# Editing a nanobody against a polymerase beta nucleotidyltransferase domain-containing protein

Target sequence: MSDPYASYRATMRRRGEQARREQERRRRRARTTARRVAAYLRRTYGADRVVLFGSIAGEEIPLGPRSDIDLAVWGLDAADYFEAVARVQDEAAPFPVDLVRIEQCPESLRNVIQREGREL

Starting nanobody, numbered sequentially along the chain: QVQLVESGGGLVQAGGSLRLSCAASGFTISDYDTGWYRQAPGKQRELVAAILSDGSTKYADFVEGRFTISRGNAKNTVYLQMNSLSVEDTAVYYCATFGPRYDDGRSVYWGQGTQVTVSS

The two are predicted to dock like this:
């Protein structure tokens, strides 16, 4: 037990593992929040479908403290959009929410959502 | 650094007027839709008015023609002109921007709010 580099390597390995677990816990909390928001959108605004996309949906992008919950929504009336944004933000606190109506979404973003999104 | 700063709130007598400003830095506000919202103590945040990037405007029913939302592109600022104020207009007023965020990964920014107090 006289190798100081072995102790250092073991410490760095444990810190790496802790960082991964913290990222997983934060991602899990964000996904739980996203499901609650999706249910709220369906109940309150009659949304047909809600898809989570972006960094919270994936596993490969590290999350920041303020990473957005990115949601695509089908069937949210354009007239309700500005109210829904405020309500959704309240429901999701402390996570910021980015709410996109698929009906007014650029084709490039629609393709990302289709390819990488998670149905909620 | 992206930021929205509200100003122009304060104490005003019923029947009076105020002009709120939402100054943007770090992005071009005319590329985004902007909404003014308000929240009275114990109440949900509600839409007051919105100006879309194409210049079209929307107003909540309770505005009843008393408020005007506008945009000054040279100053990168959205305004809310509030006339014929009543006690029921007392609230914290927030601005928020929404739009095609698909380049920067965010679509919603909120300001910190400005207090409007209408005394009878």

Every structure and outcome here is a computed prediction, and nothing has been measured.

## CDR3 and the target strand around Asp98

Problem: Binder Gly105 only grazes target Asp70 and Asp98. What does Gly105→Pro do?

Solution: The edit is predicted to be neutral, so the starting design remains the parent, the best design so far on which each variant is built. Proline brushes target Asp98 and Leu109. Binder Pro100 and Val108 gain packing against target Pro106 and Val85, respectively, without net benefit.

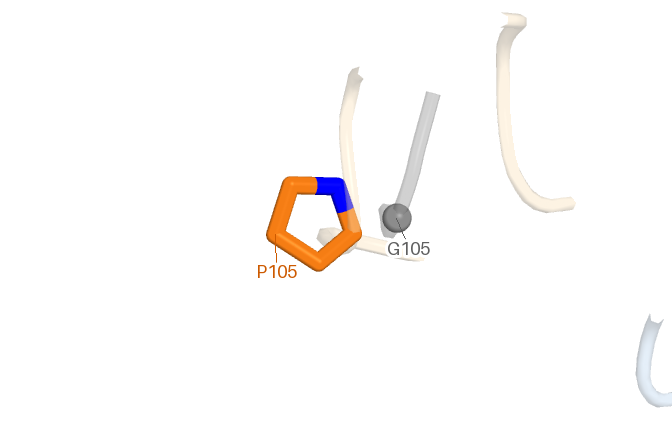
Gly105→Pro, with the old binder overlaid on the new pose, the old side chain gray and the new one orange; target residues, blue in other close-ups, are too distant to appear. Each close-up shows one of several predicted models, with close polar atoms joined by dashes; some don't hold up in repeat predictions, and the text doesn't count them.

Problem: Binder Arg106 makes faint contact with target Asp68 and Asp98. How does Arg106→Ser fare?

Solution: It scores level with the parent and is set aside. Serine makes the same faint contacts, suggesting that the positive charge contributes little here.

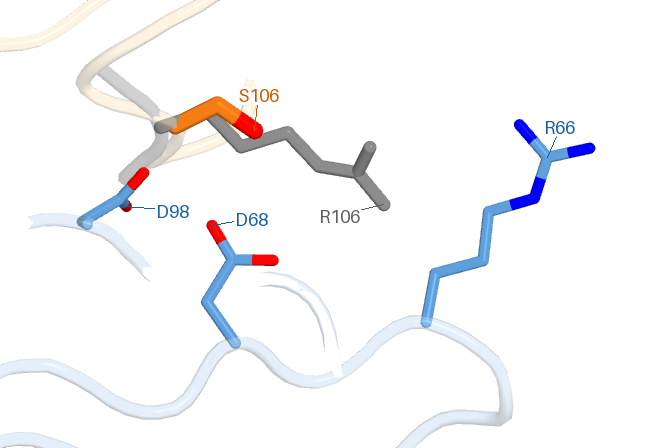
Arg106→Ser with target Arg66, Asp68 and Asp98.

Problem: Binder Val108 just reaches target Val85 and Val97. What follows from Val108→Ile?

Solution: This variant is a better predicted binder and becomes the parent. Isoleucine rests against target Val85, Asp98 and Leu99, and its backbone hydrogen-bonds to Asp98. The gain may come from seating the loop against the target strand, rather than from added hydrophobicity alone.

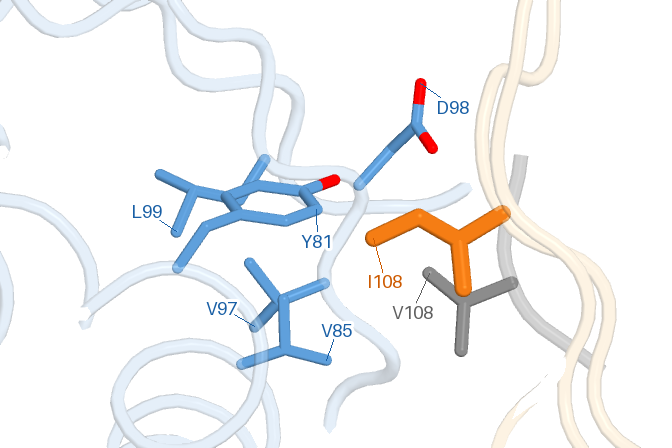
Val108→Ile with target Val85, Val97, Asp98 and Leu99.

Problem: Binder Ser107 hydrogen-bonds to target Asp98 through both side chain and backbone, while Ile108 contacts target Val85, Asp98 and Leu99. What happens with Ser107→Val and Ile108→Asn together?

Solution: The pair is predicted to be neutral and is not kept. Both backbone bonds to Asp98 survive, and valine adds contact with target Val100. Asparagine hydrogen-bonds to target Tyr81 and the Leu99 backbone. These gains may offset lost packing and the loss of binder Arg101's salt bridge to Asp98.

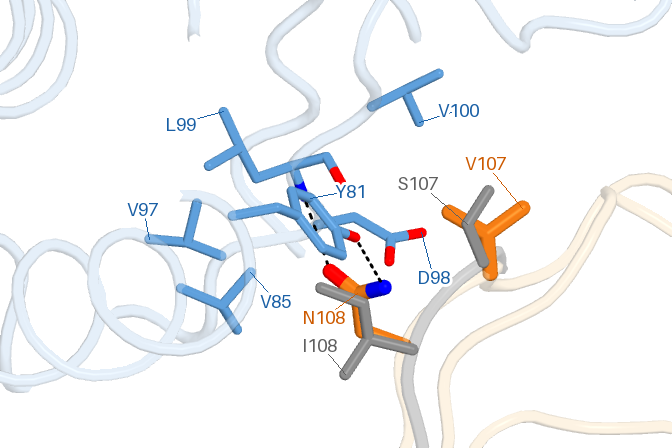
Ser107→Val and Ile108→Asn with target Tyr81, Val85, Asp98, Leu99 and Val100.

Problem: Binder Pro100 has no consistent contact with the target. What is the effect of Pro100→Ile?

Solution: The edit is predicted to improve binding and is carried forward. Isoleucine finds no lasting partner either. Binder Lys58 gains packing against target Phe82, while binder Arg45 loses contact with target Ala86 and Asp90. These shifts do not clearly explain the gain, though removing proline could let the loop settle differently.

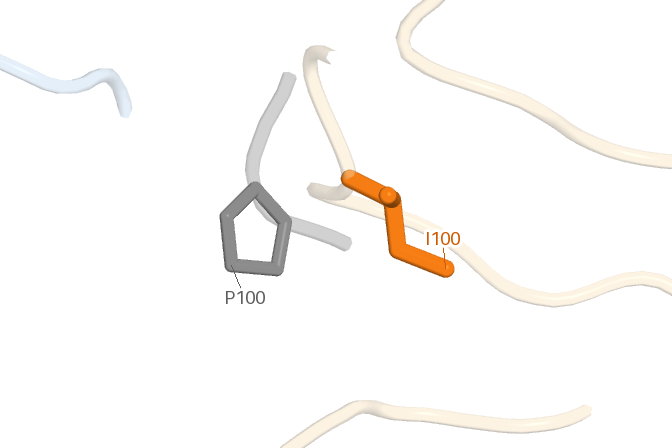
Pro100→Ile, with no target residue near enough to draw.

## The Phe82 helix and the neighboring strand

Problem: Binder Phe98 lies against target Tyr81, Phe82 and Val85. How does Phe98→Pro compare with the parent?

Solution: It scores far below the parent and is dropped. Proline touches the same residues and adds a backbone hydrogen bond to Tyr81, but binder Lys58 leaves target Phe82 and binder Ile108 leaves Val85. Proline restricts the backbone and lacks an amide hydrogen, so it may distort the base of CDR3.

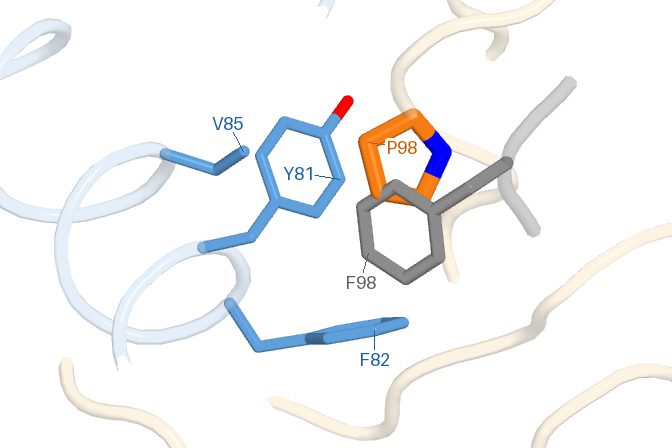
Phe98→Pro with target Tyr81, Phe82 and Val85.

Problem: Binder Leu52 sits against target Phe82. What does Leu52→Tyr do?

Solution: Predicted binding is about unchanged, and leucine stays. Tyrosine also meets Phe82, apparently with no advantage from its ring. Binder Lys58 loses its Phe82 contact, and binder Tyr102 replaces Arg101 against target Leu109.

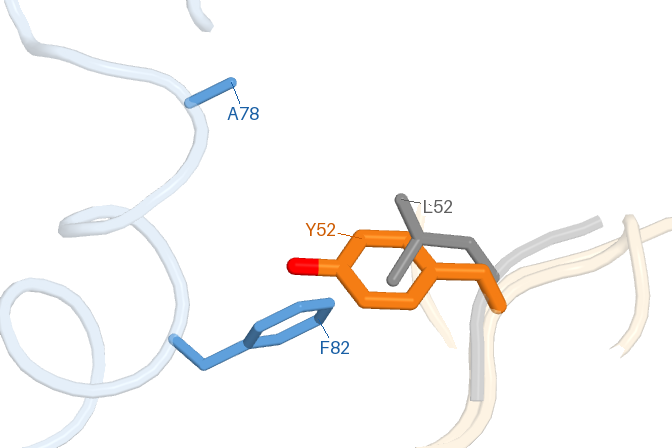
Leu52→Tyr with target Ala78 and Phe82.

Problem: Binder Arg101 forms a salt bridge with target Asp98 and touches Leu109, while binder Ser107 hydrogen-bonds to Asp98. What comes of Arg101→Ser with Ser107→Gly?

Solution: Together they are predicted to be neutral, and the parent stands. Ser101 has no stable contact, Gly107 keeps the backbone bond to Asp98, and binder Tyr102 takes up target Leu109. Both side-chain interactions with Asp98 seem dispensable, perhaps because water competes for such polar groups.

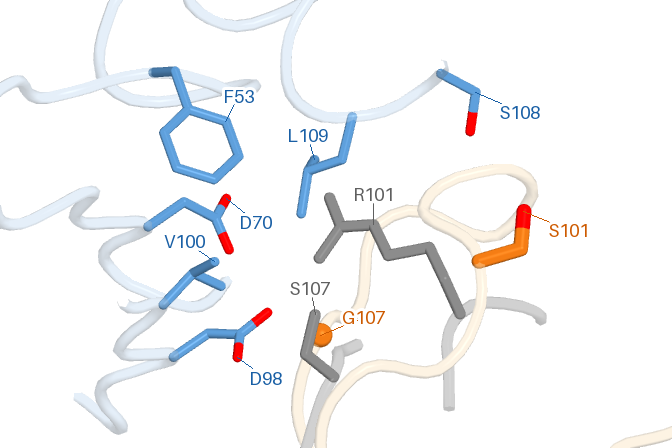
Arg101→Ser and Ser107→Gly with target Asp70, Asp98, Val100 and Leu109.

Problem: Binder Phe98 contacts target Tyr81, Phe82 and Val85, and binder Ile108 spans target Val85, Asp98 and Leu99. How does Phe98→Pro fare alongside Ile108→Leu?

Solution: The variant is a poorer predicted binder and is discarded. Proline keeps the helix contacts, but leucine only skims the target, and binder positions 107 and 108 lose their backbone bonds to Asp98. A loosened CDR3 is a plausible cause, though leucine's own effect is not isolated.

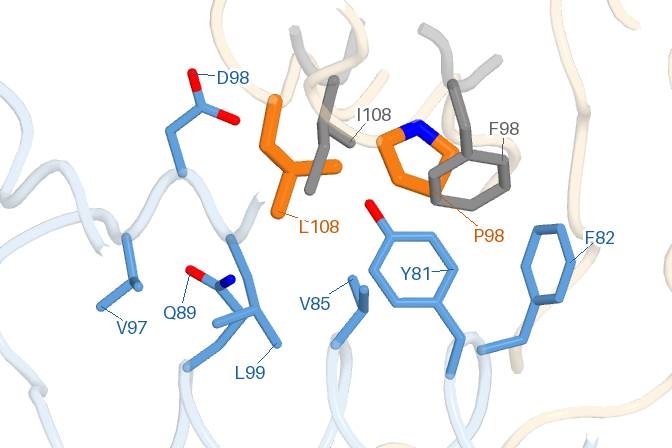
Phe98→Pro and Ile108→Leu with target Tyr81, Phe82, Val85, Gln89 and Asp98.

Problem: Binder Lys58 touches target Phe82 and hydrogen-bonds to the Ala79 backbone, whereas binder Asp104 has no regular partner. What do Lys58→Ile and Asp104→Glu do?

Solution: They are predicted to strengthen binding, and both enter the parent. Isoleucine covers target Ala78, Ala79 and Phe82, Glu104 remains unengaged, and binder Gln44 gains a hydrogen bond to target Arg87. A hydrophobic side chain plausibly suits this nonpolar patch, but neither edit is tested alone.

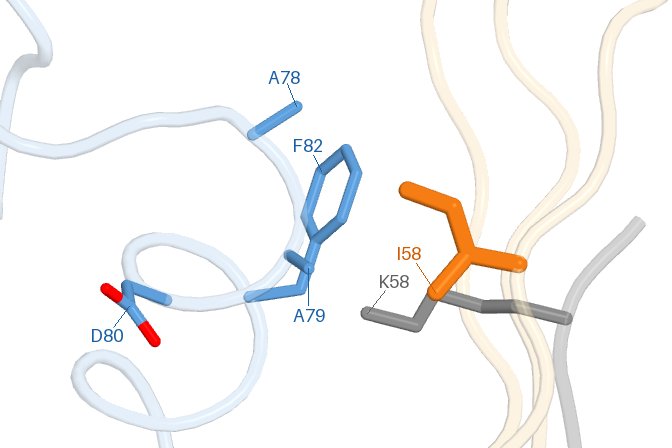
Lys58→Ile with target Ala78, Ala79, Asp80 and Phe82.

Problem: In this new parent, binder Phe98 still meets target Tyr81, Phe82 and Val85. What does Phe98→Pro do here?

Solution: It is predicted to be strongly deleterious, so phenylalanine stays. Proline no longer reaches Val85, and binder Ser107 and Ile108 lose their backbone bonds to target Asp98. Again, the disturbance appears to spread through CDR3.

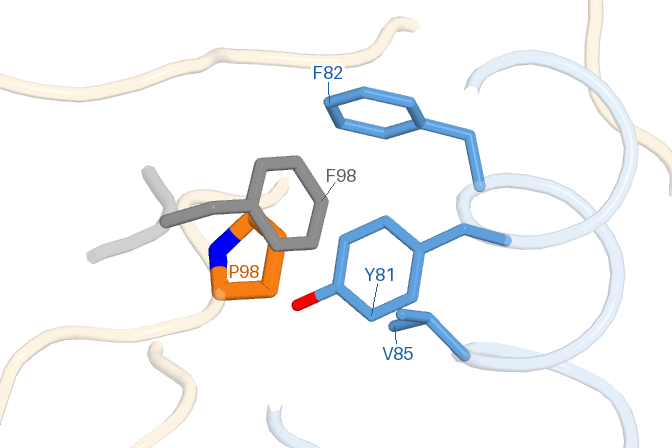
Phe98→Pro beside target Tyr81, Phe82 and Val85.

Problem: With binder Phe98 on those same helix residues and Ser107 bonded to target Asp98, what follows from Phe98→Ile plus Ser107→His?

Solution: The variant scores about even with the parent and is not adopted. Isoleucine retains target Tyr81 and Phe82 but not Val85. Histidine keeps the backbone bond and touches target Val100, while binder Arg106 gains a salt bridge to target Asp68. Compensation is possible, but this suggests that proline's cost goes beyond removing an aromatic ring.

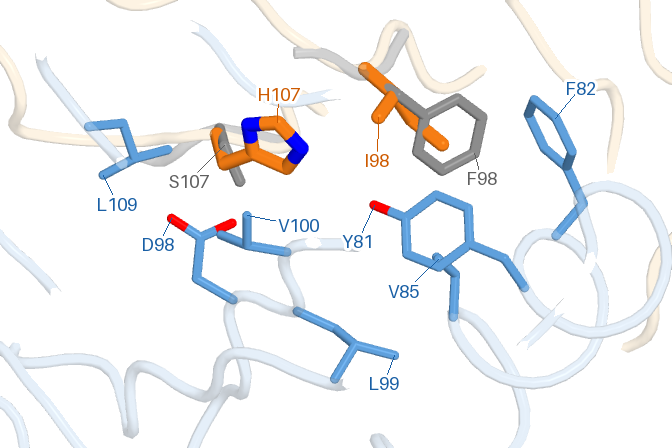
Phe98→Ile and Ser107→His with target Tyr81, Phe82, Val85, Asp98 and Val100.

Problem: Binder Ser107 engages target Asp98 through its hydroxyl and its backbone. How does Ser107→Lys fare?

Solution: The edit is predicted to weaken binding and is rejected. Lysine forms a salt bridge with target Asp70 and leans against Asp98, but the hydrogen bonds to Asp98 disappear. The charge pair probably cannot make up for the backbone bond, which the neutral variants at this position preserve.

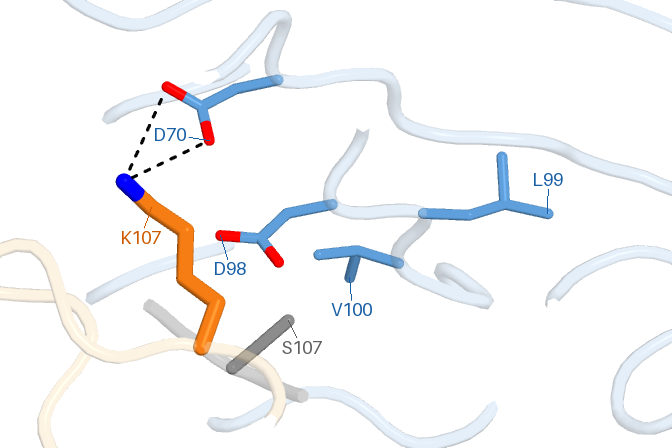
Ser107→Lys with target Asp70, Asp98, Leu99 and Val100.

Problem: Binder Asp33, in CDR1, rests against target Phe82. What is the effect of Asp33→Thr?

Solution: The result is a much poorer predicted binder, and aspartate stays. Threonine still touches Phe82, but binder Leu52 no longer does. Its branched side chain may disturb the pocket around the ring, although this small change in contacts hardly explains so large a drop.

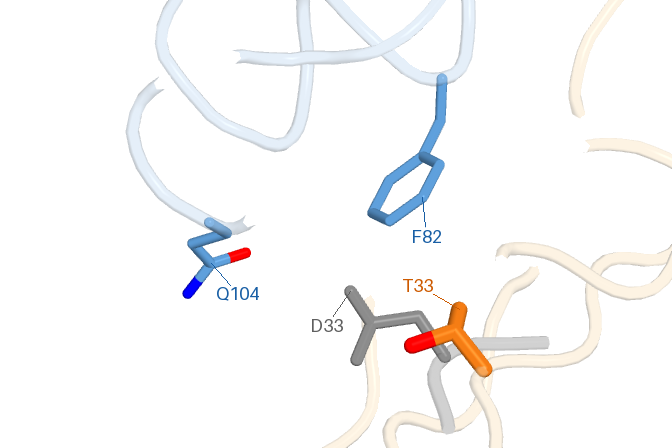
Asp33→Thr with target Phe82 and Gln104.

Problem: Binder Arg106 sits near the like charge of target Arg66. Binder Ile108 contacts target Val85 and Leu99, with a backbone bond to Asp98. What do Arg106→Tyr and Ile108→His do together?

Solution: The pair is predicted to impair binding and is dropped. Tyrosine reaches target Leu109, and histidine adds hydrogen bonds to target Tyr81 and the Leu99 backbone. However, binder Ser107 loses its backbone bond to Asp98, and binder Phe98 and Trp110 lose target Tyr81 and Val85, respectively. The losses may outweigh the gains, with neither edit singled out.

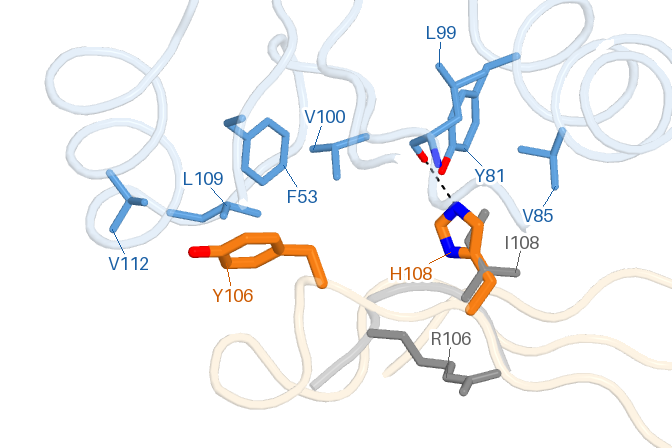
Arg106→Tyr and Ile108→His with target Tyr81, Val85, Leu99 and Leu109.

Problem: Binder Leu52 borders target Phe82. What happens with Leu52→Ile?

Solution: The edit is predicted to be neutral and is not kept. Isoleucine maintains the contact, although binder Gln44 loses its hydrogen bond to target Arg87. As with tyrosine, the exact side-chain shape seems to matter little.

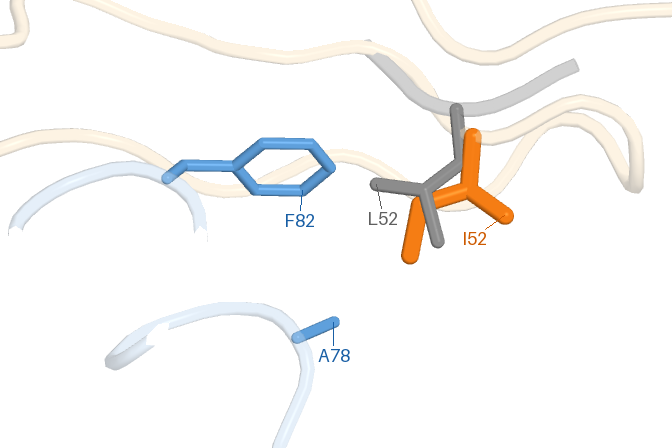
Leu52→Ile with target Ala78 and Phe82.

## The target surface from Asp98 to Leu109

Problem: Binder Ile108 lies against target Val85 and Leu99 while its backbone bonds to Asp98. How does Ile108→Thr compare?

Solution: It scores level with the parent, which keeps isoleucine. Threonine gives up the packing but retains the backbone bond and adds a side-chain hydrogen bond to Asp98. Binder Ser53 gains a hydrogen bond to target Gln104, and binder Arg106 pairs with target Asp68. Polar contacts can apparently stand in for packing while the backbone stays anchored.

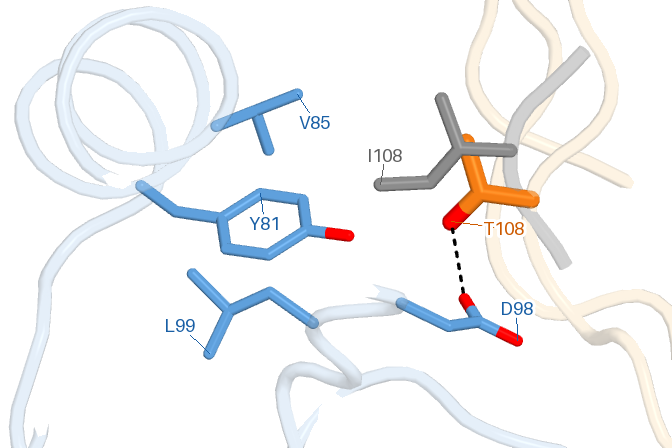
Ile108→Thr with target Tyr81, Val85, Asp98 and Leu99.

Problem: Binder Arg101 now lacks any persistent contact, and Ser107 still hydrogen-bonds to target Asp98. What comes of Arg101→Ser with Ser107→Tyr?

Solution: The pair is predicted to be beneficial and is carried forward. Ser101 remains unengaged, while tyrosine keeps the backbone bond and lies across target Val100, Cys105 and Leu109. Binder Tyr37, Leu47 and Arg106 gain contacts with target Val85, Glu83 and Asp68, respectively. The ring plausibly suits this hydrophobic patch, especially as Arg101→Ser with glycine is neutral in an earlier parent, but neither edit is tested alone.

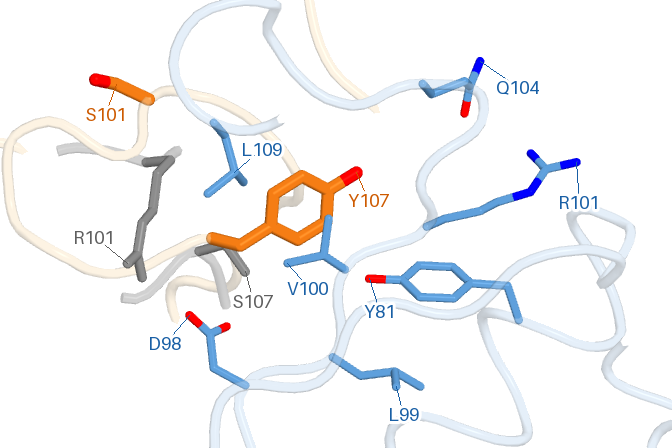
Arg101→Ser and Ser107→Tyr with target Asp98, Val100, Gln104 and Leu109.

Problem: Binder Tyr107 covers target Val100, Cys105 and Leu109 and bonds through its backbone to Asp98. What does Tyr107→Lys do?

Solution: It is predicted to weaken binding greatly, so tyrosine stays. Lysine merely brushes Asp98, and the contacts just gained by binder Tyr37, Leu47 and Arg106 vanish. Losing both the hydrophobic packing and the backbone bond likely explains why lysine costs more here than when it replaces serine.

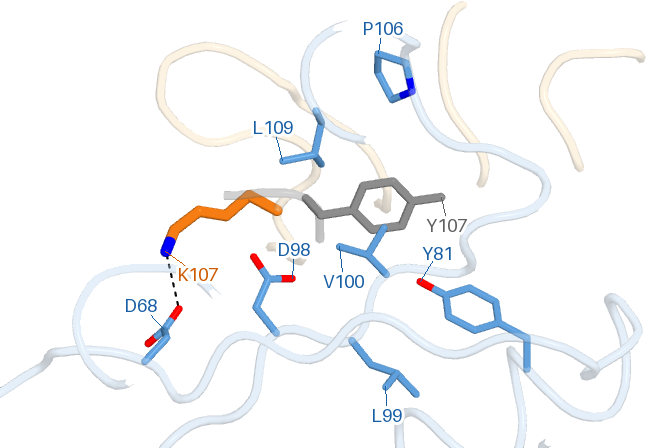
Tyr107→Lys with target Asp68, Asp98, Val100 and Leu109.

## The whole interface

The best design carries Lys58→Ile, Pro100→Ile, Arg101→Ser, Asp104→Glu, Ser107→Tyr and Val108→Ile. It is a far better predicted binder than the start, and its interface is modelled with confidence.

Final sequence: QVQLVESGGGLVQAGGSLRLSCAASGFTISDYDTGWYRQAPGKQRELVAAILSDGSTIYADFVEGRFTISRGNAKNTVYLQMNSLSVEDTAVYYCATFGISYDEGRYIYWGQGTQVTVSS

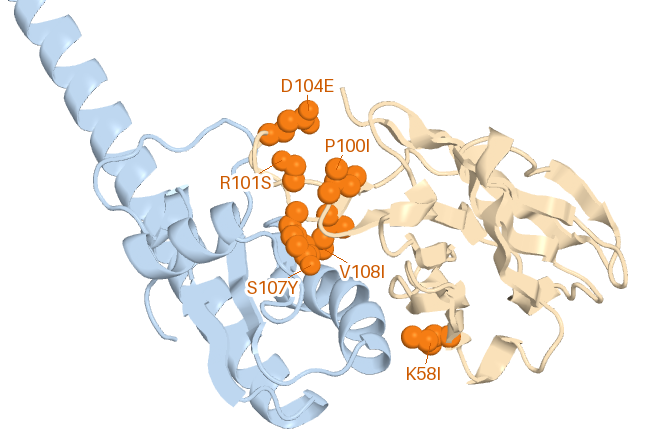
The final complex, with the target pale blue, the binder pale orange and side chains that differ from the start as orange spheres.

The predictions favor a largely hydrophobic pocket around target Phe82, formed by binder Asp33, Tyr37, Leu47, Ala50, Leu52, Ile58 and Phe98. Position 52 accepts leucine, isoleucine or tyrosine. Isoleucine at 58, introduced alongside Glu104, extends the packing to target Ala78 and Ala79.

They also favor a CDR3 held to target Asp98 by the backbones of binder positions 107 and 108. The best design places an aromatic ring at 107 over target Val100, Cys105 and Leu109. Position 108 is served by isoleucine against target Val85 and Leu99, or about equally by a hydrogen-bonding threonine. At binder position 100, isoleucine is preferred to proline despite having no stable contact.

The binder edits to avoid, by these predictions, are proline at 98, threonine at 33 and lysine at 107, along with combinations that gain side-chain contacts at the expense of the backbone bonds to target Asp98.